Design review of a minibinder against FadD13

The target is the bacterial long-chain-fatty-acid--CoA ligase FadD13.

Target sequence: MIISGGENVYSAEVESAISLMPGVAEVAVIGIPDSQWGECVHAIVVPRPGANLTVEAVIEHCATQIAGYKCPRTVEFRDTPLPQSGPGKVLKRQLREPFWRTHSAVSRSGSSSSG

Starting binder: QNFAGLDVDEDMYYETRLRYRYARRVYRRKRRRGELSRRQRRYYRMIRRMFREVRRIYRAKLAQ

Modelled complex:
């Protein structure tokens, strides 16, 4: 459950909405730090081969399916399968960790470091 | 706050703990500097409450 702008957002609901898009092979939705909202909704999308997906198309699609505050604020595309823990479960810890890399950076600034 | 039906596994515990620790550090720094907004304070209270409940449920499962 992601907290965005003081609202609860369930990643599964957002993932279900995005997975309905033609050309989406895999999707994972996580919360990432946001200096204004606390967290924001971040979608990581693996397109099917040959698909022509854009950030704008993903966000617009979500807006037709779910409430606007639940829609991703950011979308990342990957060309490789998402990491899994075996029985089809995406390893969101690995996806989330670079954004929340708190063991060295967070104590300094609540960081917006470009990776 | 209907956490009673929440299925807390190891991934949820670590996820919520990571978010809480990050938020707590940012909150304390901004509060000390007088830079804390109402929205940031609300976020911190929400993630803290969620972490405390997730931790309680997870620890109860481990004690079984």
């Amino acid at each position: 459950m992601i907290i965005s702008g003081g609202e609860n957002v369930y990643s599964a609901e957002v993932e279900s909405a995005i997975s309905l898009m033609p050309g989406v092979a895999e999707v994972a939705v996580i919360g990432i730090p946001d200096s204004q909202w606390g967290e924001c909704v971040h979608a990581i999308v693996v397109p099917r081969p040959g698909a022509n997906l854009t950030v704008e198309a993903v966000i617009e699609h979500c807006a037709t399916q779910i409430a606007g505050y639940k829609c991703p604020r950011t979308v990342e595309f990957r060309d490789t399968p998402l990491p899994q823990s075996g029985p089809g479960k995406v390893l969101k810890r690995q996806l989330r960790e670079p954004f929340w890399r708190t063991h060295s950076a967070v104590s300094r600034s609540g960081s917006s470091s470009s990776g | 706050q209907n956490f009673a039906g929440l299925d807390v596994d190891e991934d949820m515990y670590y996820e919520t703990r990571l978010r809480y620790r990050y938020a707590r550090r940012v909150y304390r720094r901004k509060r000390r500097r007088g830079e804390l907004s109402r929205r940031q304070r609300r976020y911190y209270r929400m993630i803290r409450r969620m972490f405390r409940e997730v931790r309680r449920i997870y620890r109860a499962k481990l004690a079984q």

All structures and binding outcomes here come from computation, and none has been measured.

Under D11E, in the binder's first helix, predicted binding is about the same. D11 only grazes target K89, and the longer glutamate brushes target V90 through R93 as the pose shifts. Neither acid makes a firm contact, and the swap is not kept.

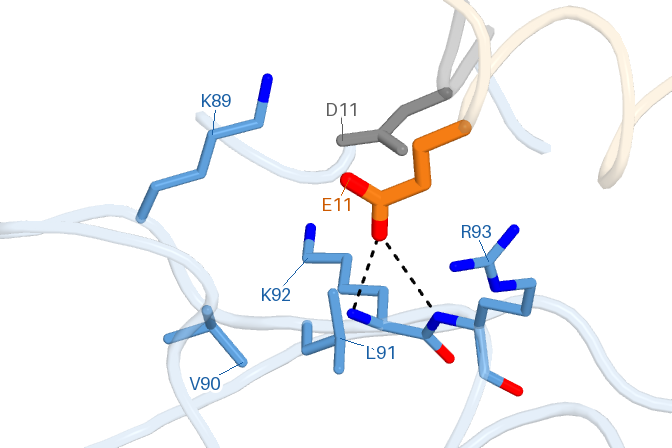
Binder swap D11E near target K89 to R93, with the old side chain gray, the new one orange and target residues blue. Only one of the repeated predictions is pictured each time, with dashes for its possible hydrogen bonds; only those that persist from model to model count as bonds in the text.

Predicted affinity for the I47M mutant goes down. I47, in the second helix, packs against target I3, and with methionine the binder cannot be placed reliably. Both side chains are hydrophobic, so shape may matter here as well as greasiness. The starting binder remains the best design so far.

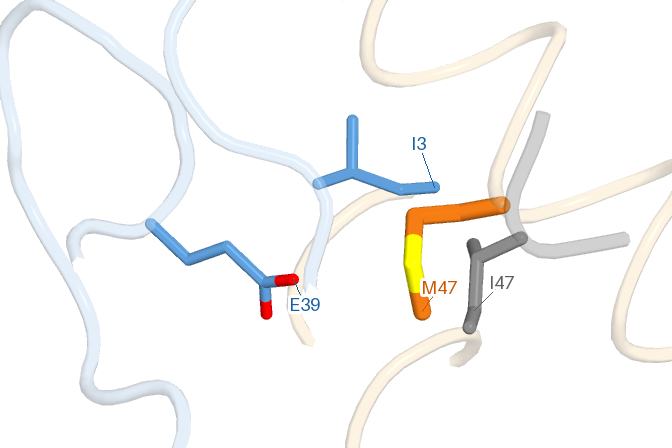
Binder swap I47M with target I3 and E39.

If E15D, V26L and M46Q are introduced together, the prediction is a large improvement. In the first helix, E15 forms a salt bridge with target R96, while the shorter D15 pairs with both R93 and R96. V26 has no steady partner, but L26 reaches target S35. In the second helix, Q46 keeps methionine's packing on target I3 and G6, and its amide adds a hydrogen bond to the G6 backbone.

The pose also shifts: binder Y22 leaves target T102 and hydrogen-bonds to the backbone of D34 and G38, and binder L18 picks up target S104. No single swap can take the credit, and all three carry forward in the new best design so far.

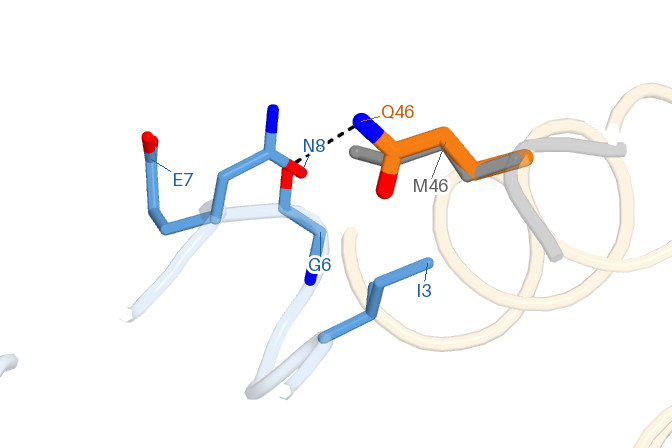
Binder swap M46Q with target I3, G6, E7 and N8.

The L26Y swap severely compromises predicted affinity. Leucine rests against target S35, which tyrosine hardly reaches in the shifted pose. Binder Y22 loses its hydrogen bonds to the target backbone, and binder L18 loses target S104. The ring is probably too bulky to sit beside this loop without displacing the helix, so L26 stays.

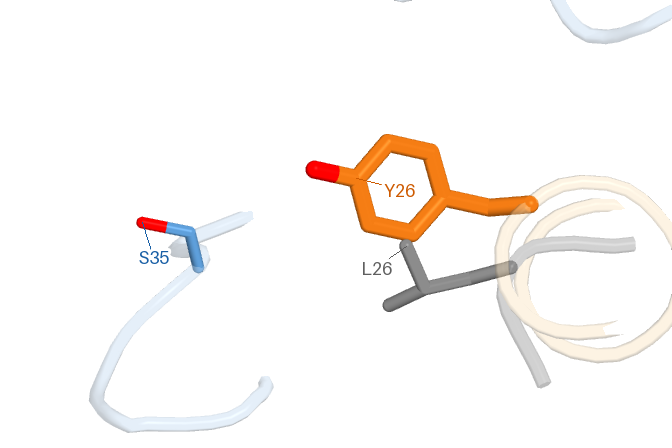
Binder swap L26Y beside target S35, with the old binder laid onto the new pose.

Under L18Y, R39D and Q40D, predicted binding is far worse, and no dependable complex emerges. In the best design so far, L18 packs on target W100 and S104. In the second helix, R39 lies against target G5 and W37 and hydrogen-bonds to the G5 backbone, while Q40 bonds to the backbone of target S35 and Q36. Tyrosine adds bulk and the aspartates cannot donate side-chain hydrogen bonds, but these effects cannot be separated. All three swaps are dropped.

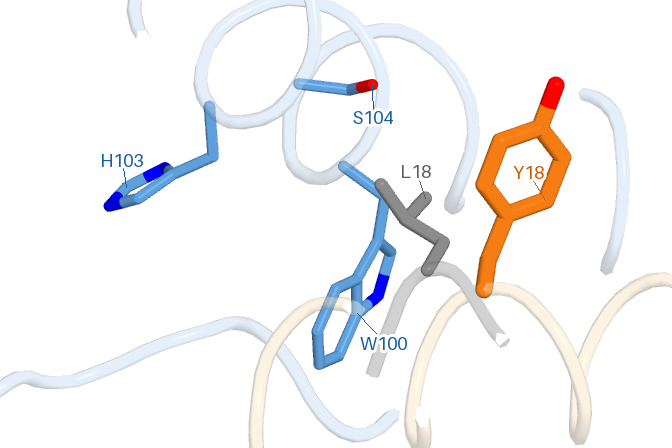
Binder swap L18Y with target W100, H103 and S104.

Predicted affinity for the I47H mutant falls steeply. Isoleucine's packing on target I3 gives way to an uncertain pose, as it does with methionine. A polar ring is presumably a poor partner for that aliphatic side chain, and I47 stays.

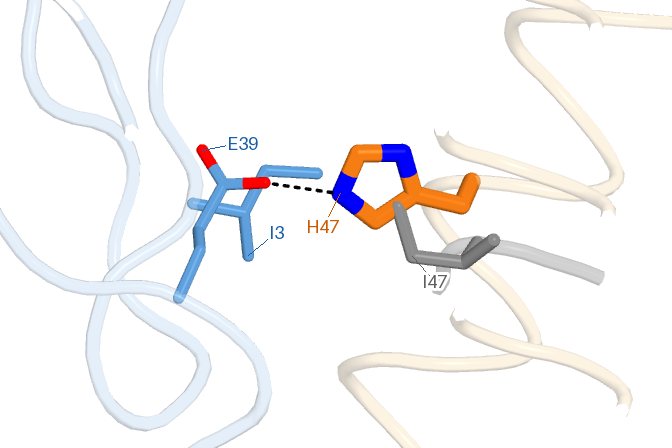
Binder swap I47H with target I3 and E39.

If L18K, Y22L and R25S are introduced, the prediction is a large impairment. K18 only skims target W100, where leucine packs. Y22 contacts target P33, G38, W100 and H103 and hydrogen-bonds to the backbone of D34 and G38, whereas L22 merely grazes S104. S25 lacks even arginine's light touch on target H103. The binder shifts and finds salt bridges to target K89 and R96, which evidently do not compensate. Losing the tyrosine is a plausible cause, though it is not isolated, and the mutant is set aside.

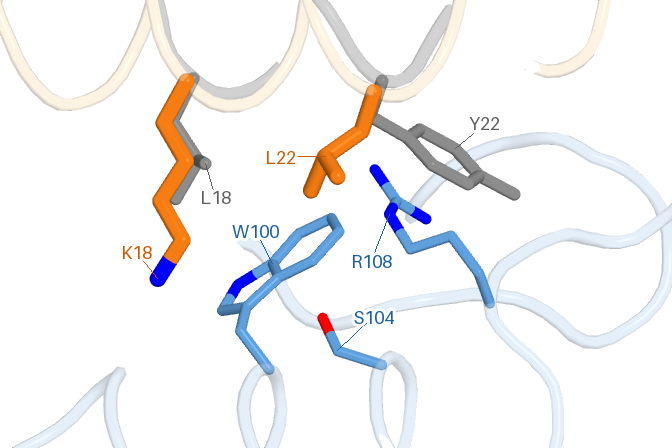
Binder swaps Y22L and L18K with target W100, S104 and R108, the old binder laid onto the new pose.

The combination of R19E, Q46H and I47V sharply compromises predicted affinity and leaves the pose unresolved. R19, in the first helix, forms a salt bridge with target E39, hydrogen-bonds to the target M1 backbone and packs on target W100. Glutamate there would set one acid against another. The other swaps alter both Q46 and I47 where they meet target I3, so the blame may be shared. None is kept.

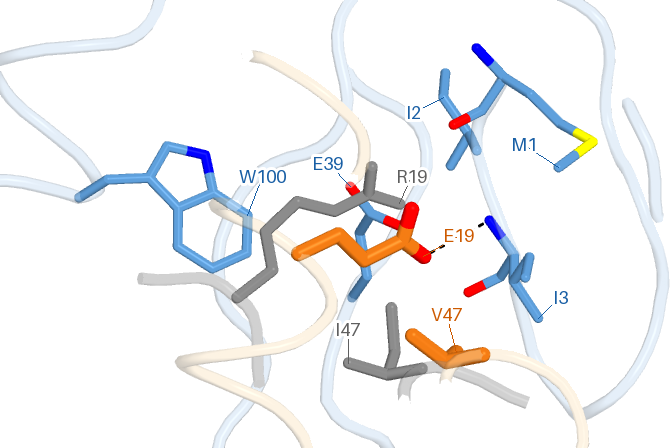
Binder swaps R19E and I47V with target M1, I2, I3, E39 and W100.

Under R17K, predicted binding is essentially unaffected. This first-helix arginine only brushes target V106, and lysine has no steady contact, which suggests a peripheral position. Binder R42 also loses its salt bridge to target E7 at no evident cost. The best design so far is unchanged.

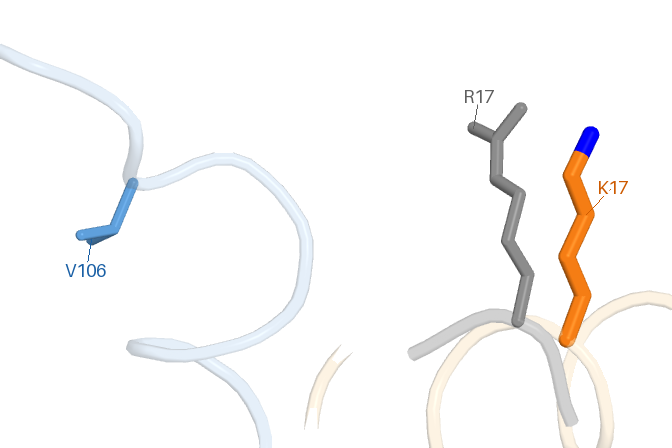
Binder swap R17K near target V106.

Predicted affinity for the R19H mutant drops heavily, and its placement on the target is uncertain. This time position 19 changes alone. Histidine is shorter and mostly neutral, so it probably cannot pair with target E39 while also reaching M1 and W100, as arginine does. R19 stays.

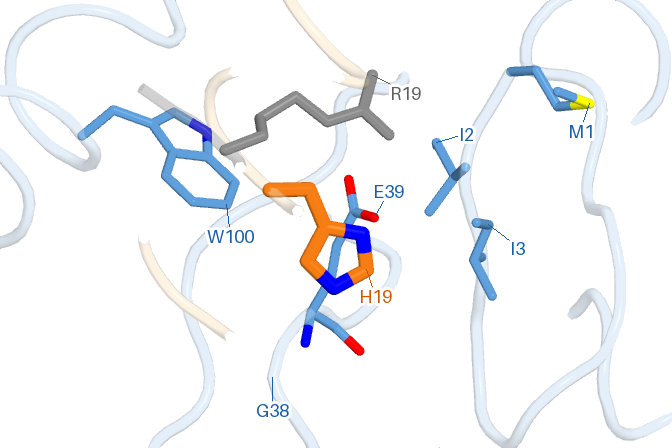
Binder swap R19H with target M1, I2, I3, G38, E39 and W100.

If Y14E, Y22L and Y43S are introduced, the expected result is a severe impairment, with no trustworthy pose. The mutant strips out Y14, which packs on target R108, along with the well-connected Y22. It also removes Y43 of the second helix, which covers target I3, G38 and E39 and hydrogen-bonds to that glutamate. The smaller replacements likely leave too little contact surface, though the share of each is unknown. The tyrosines are retained.

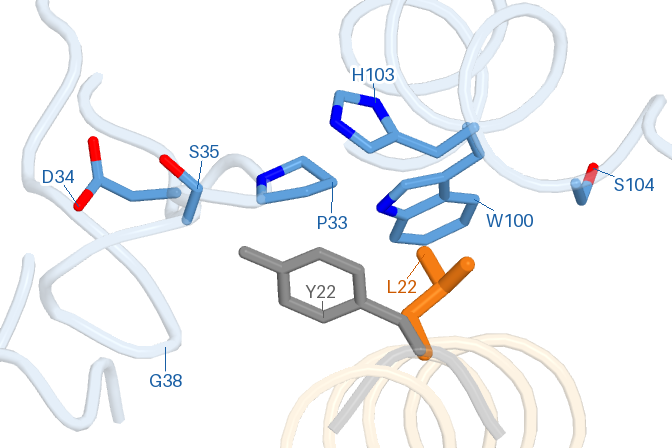
Binder swap Y22L with target P33, D34, S35, G38, W100, H103 and S104.

The set of D11N, R19M and Y43K greatly weakens predicted affinity, again without a settled complex. In the best design so far, D11 forms a salt bridge with target R93, which neutral asparagine cannot do. Methionine likewise lacks R19's charge for target E39. Lysine at 43 could in principle pair with that acid, but it has no ring to lay over target I3 and G38. Any of these could contribute, and the mutant is dropped.

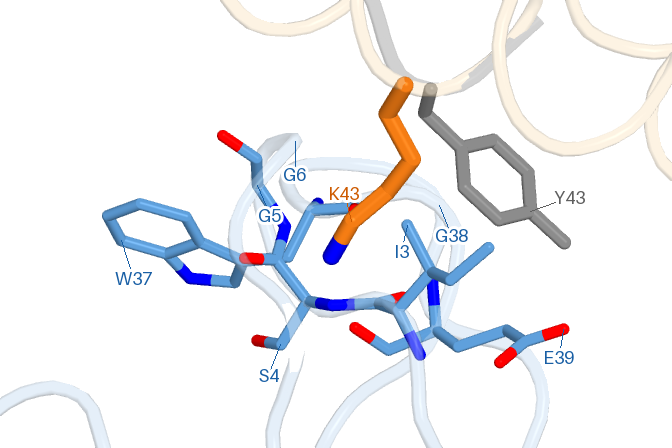
Binder swap Y43K with target I3 to G6 and W37 to E39, the mutant laid onto the earlier design's pose.

Under Q40N, predicted binding is better. The shorter amide makes the same hydrogen bonds as glutamine, to the backbone of target S35 and Q36. Elsewhere, binder K30 comes to rest on target S35 and binder R42 stops packing on target G6. Asparagine may hold the loop more snugly, though its own contacts do not explain the gain. This mutant becomes the best design so far.

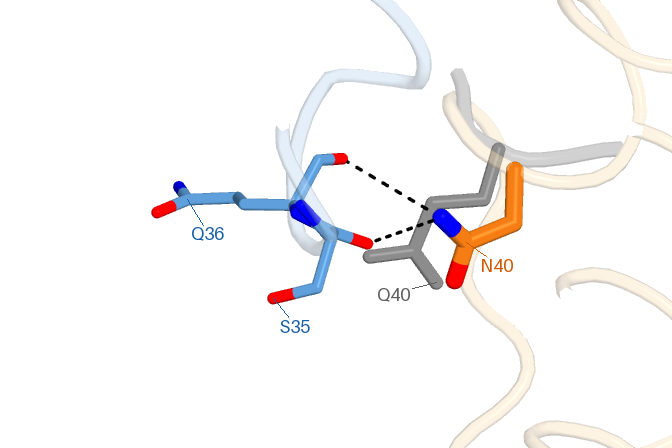
Binder swap Q40N with target S35 and Q36.

Predicted affinity for the R42K mutant stays about the same. Lysine at this second-helix position keeps arginine's salt bridge to target E7 and adds packing on target G6. The extra contact brings no clear benefit, so the swap is not adopted.

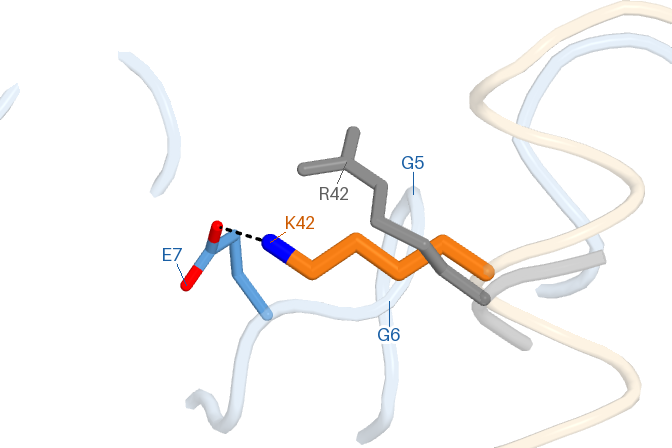
Binder swap R42K with target G5, G6 and E7.

If R39E, R42N and E53A are introduced, the computed verdict is an improvement. Binder E39 packs on target G5 and W37 just as arginine does, so this contact seems not to need a positive charge. N42 gives up the salt bridge to target E7 and only grazes G5 and G6. Position 53 has no steady contact before or after. Binder Q46 gains a hydrogen bond to target N8, which may help, but the gain cannot be assigned to one swap. All three enter the best design so far.

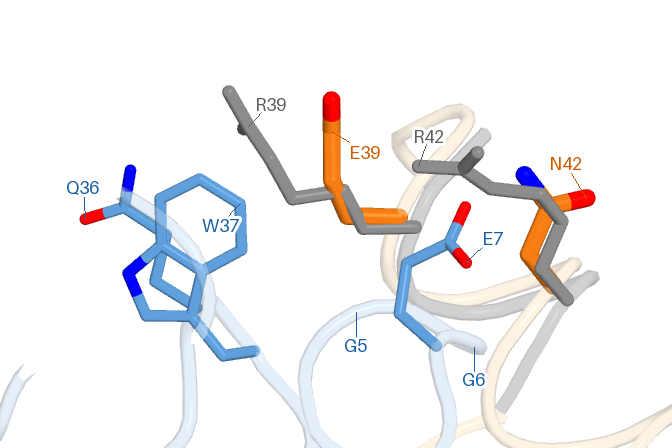
Binder swaps R39E and R42N with target G5, G6, E7, Q36 and W37.

The K30D swap lowers predicted affinity. K30, in the first helix, lies against target S35, while aspartate makes no lasting contact. Binder L26 also loses S35, binder N40 trades its backbone bond to target Q36 for one to G38, and binder M50 leaves target I3. The short acid seems to loosen the hold on this loop, so K30 stays.

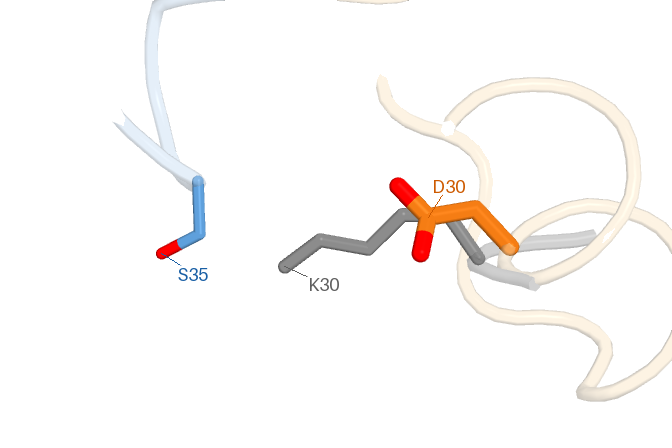
Binder swap K30D beside target S35.

The best design overall carries E15D, V26L, R39E, Q40N, R42N, M46Q and E53A. Its predicted binding is far better than that of the starting binder, and its modelled interface is confident.

Final binder: QNFAGLDVDEDMYYDTRLRYRYARRLYRRKRRRGELSRENRNYYRQIRRMFRAVRRIYRAKLAQ

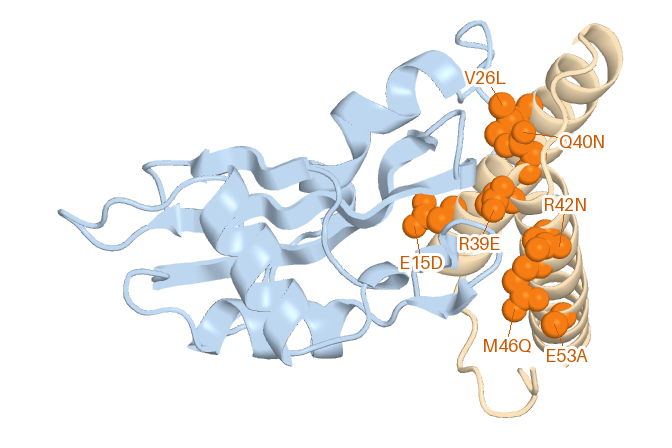
The whole final complex, with the target pale blue, the binder pale orange and side chains that differ from the start as orange spheres.

On the binder's first helix, the predictions favor acids at 11 and 15 facing target R93 and R96, and an arginine at 19 linking target E39, M1 and W100. They favor leucine at 18 on target W100, and a tyrosine at 22 that packs between target P33 and W100 while bonding to the backbone. Target S35 is best served by leucine at 26 and lysine at 30.

On the second helix, they favor a short amide at 40 for the backbone of target S35 and Q36, with Y43, Q46, I47 and M50 gathered around target I3. Binder positions 17, 39, 42 and 53 appear more tolerant, and the salt bridge to target E7 looks dispensable.

The clearest things to avoid, each predicted to weaken binding on its own, are histidine at 19, tyrosine at 26, aspartate at 30, and methionine or histidine at 47. Replacing L18, Y22 or Y43 also looks risky, although that evidence comes only from combined swaps.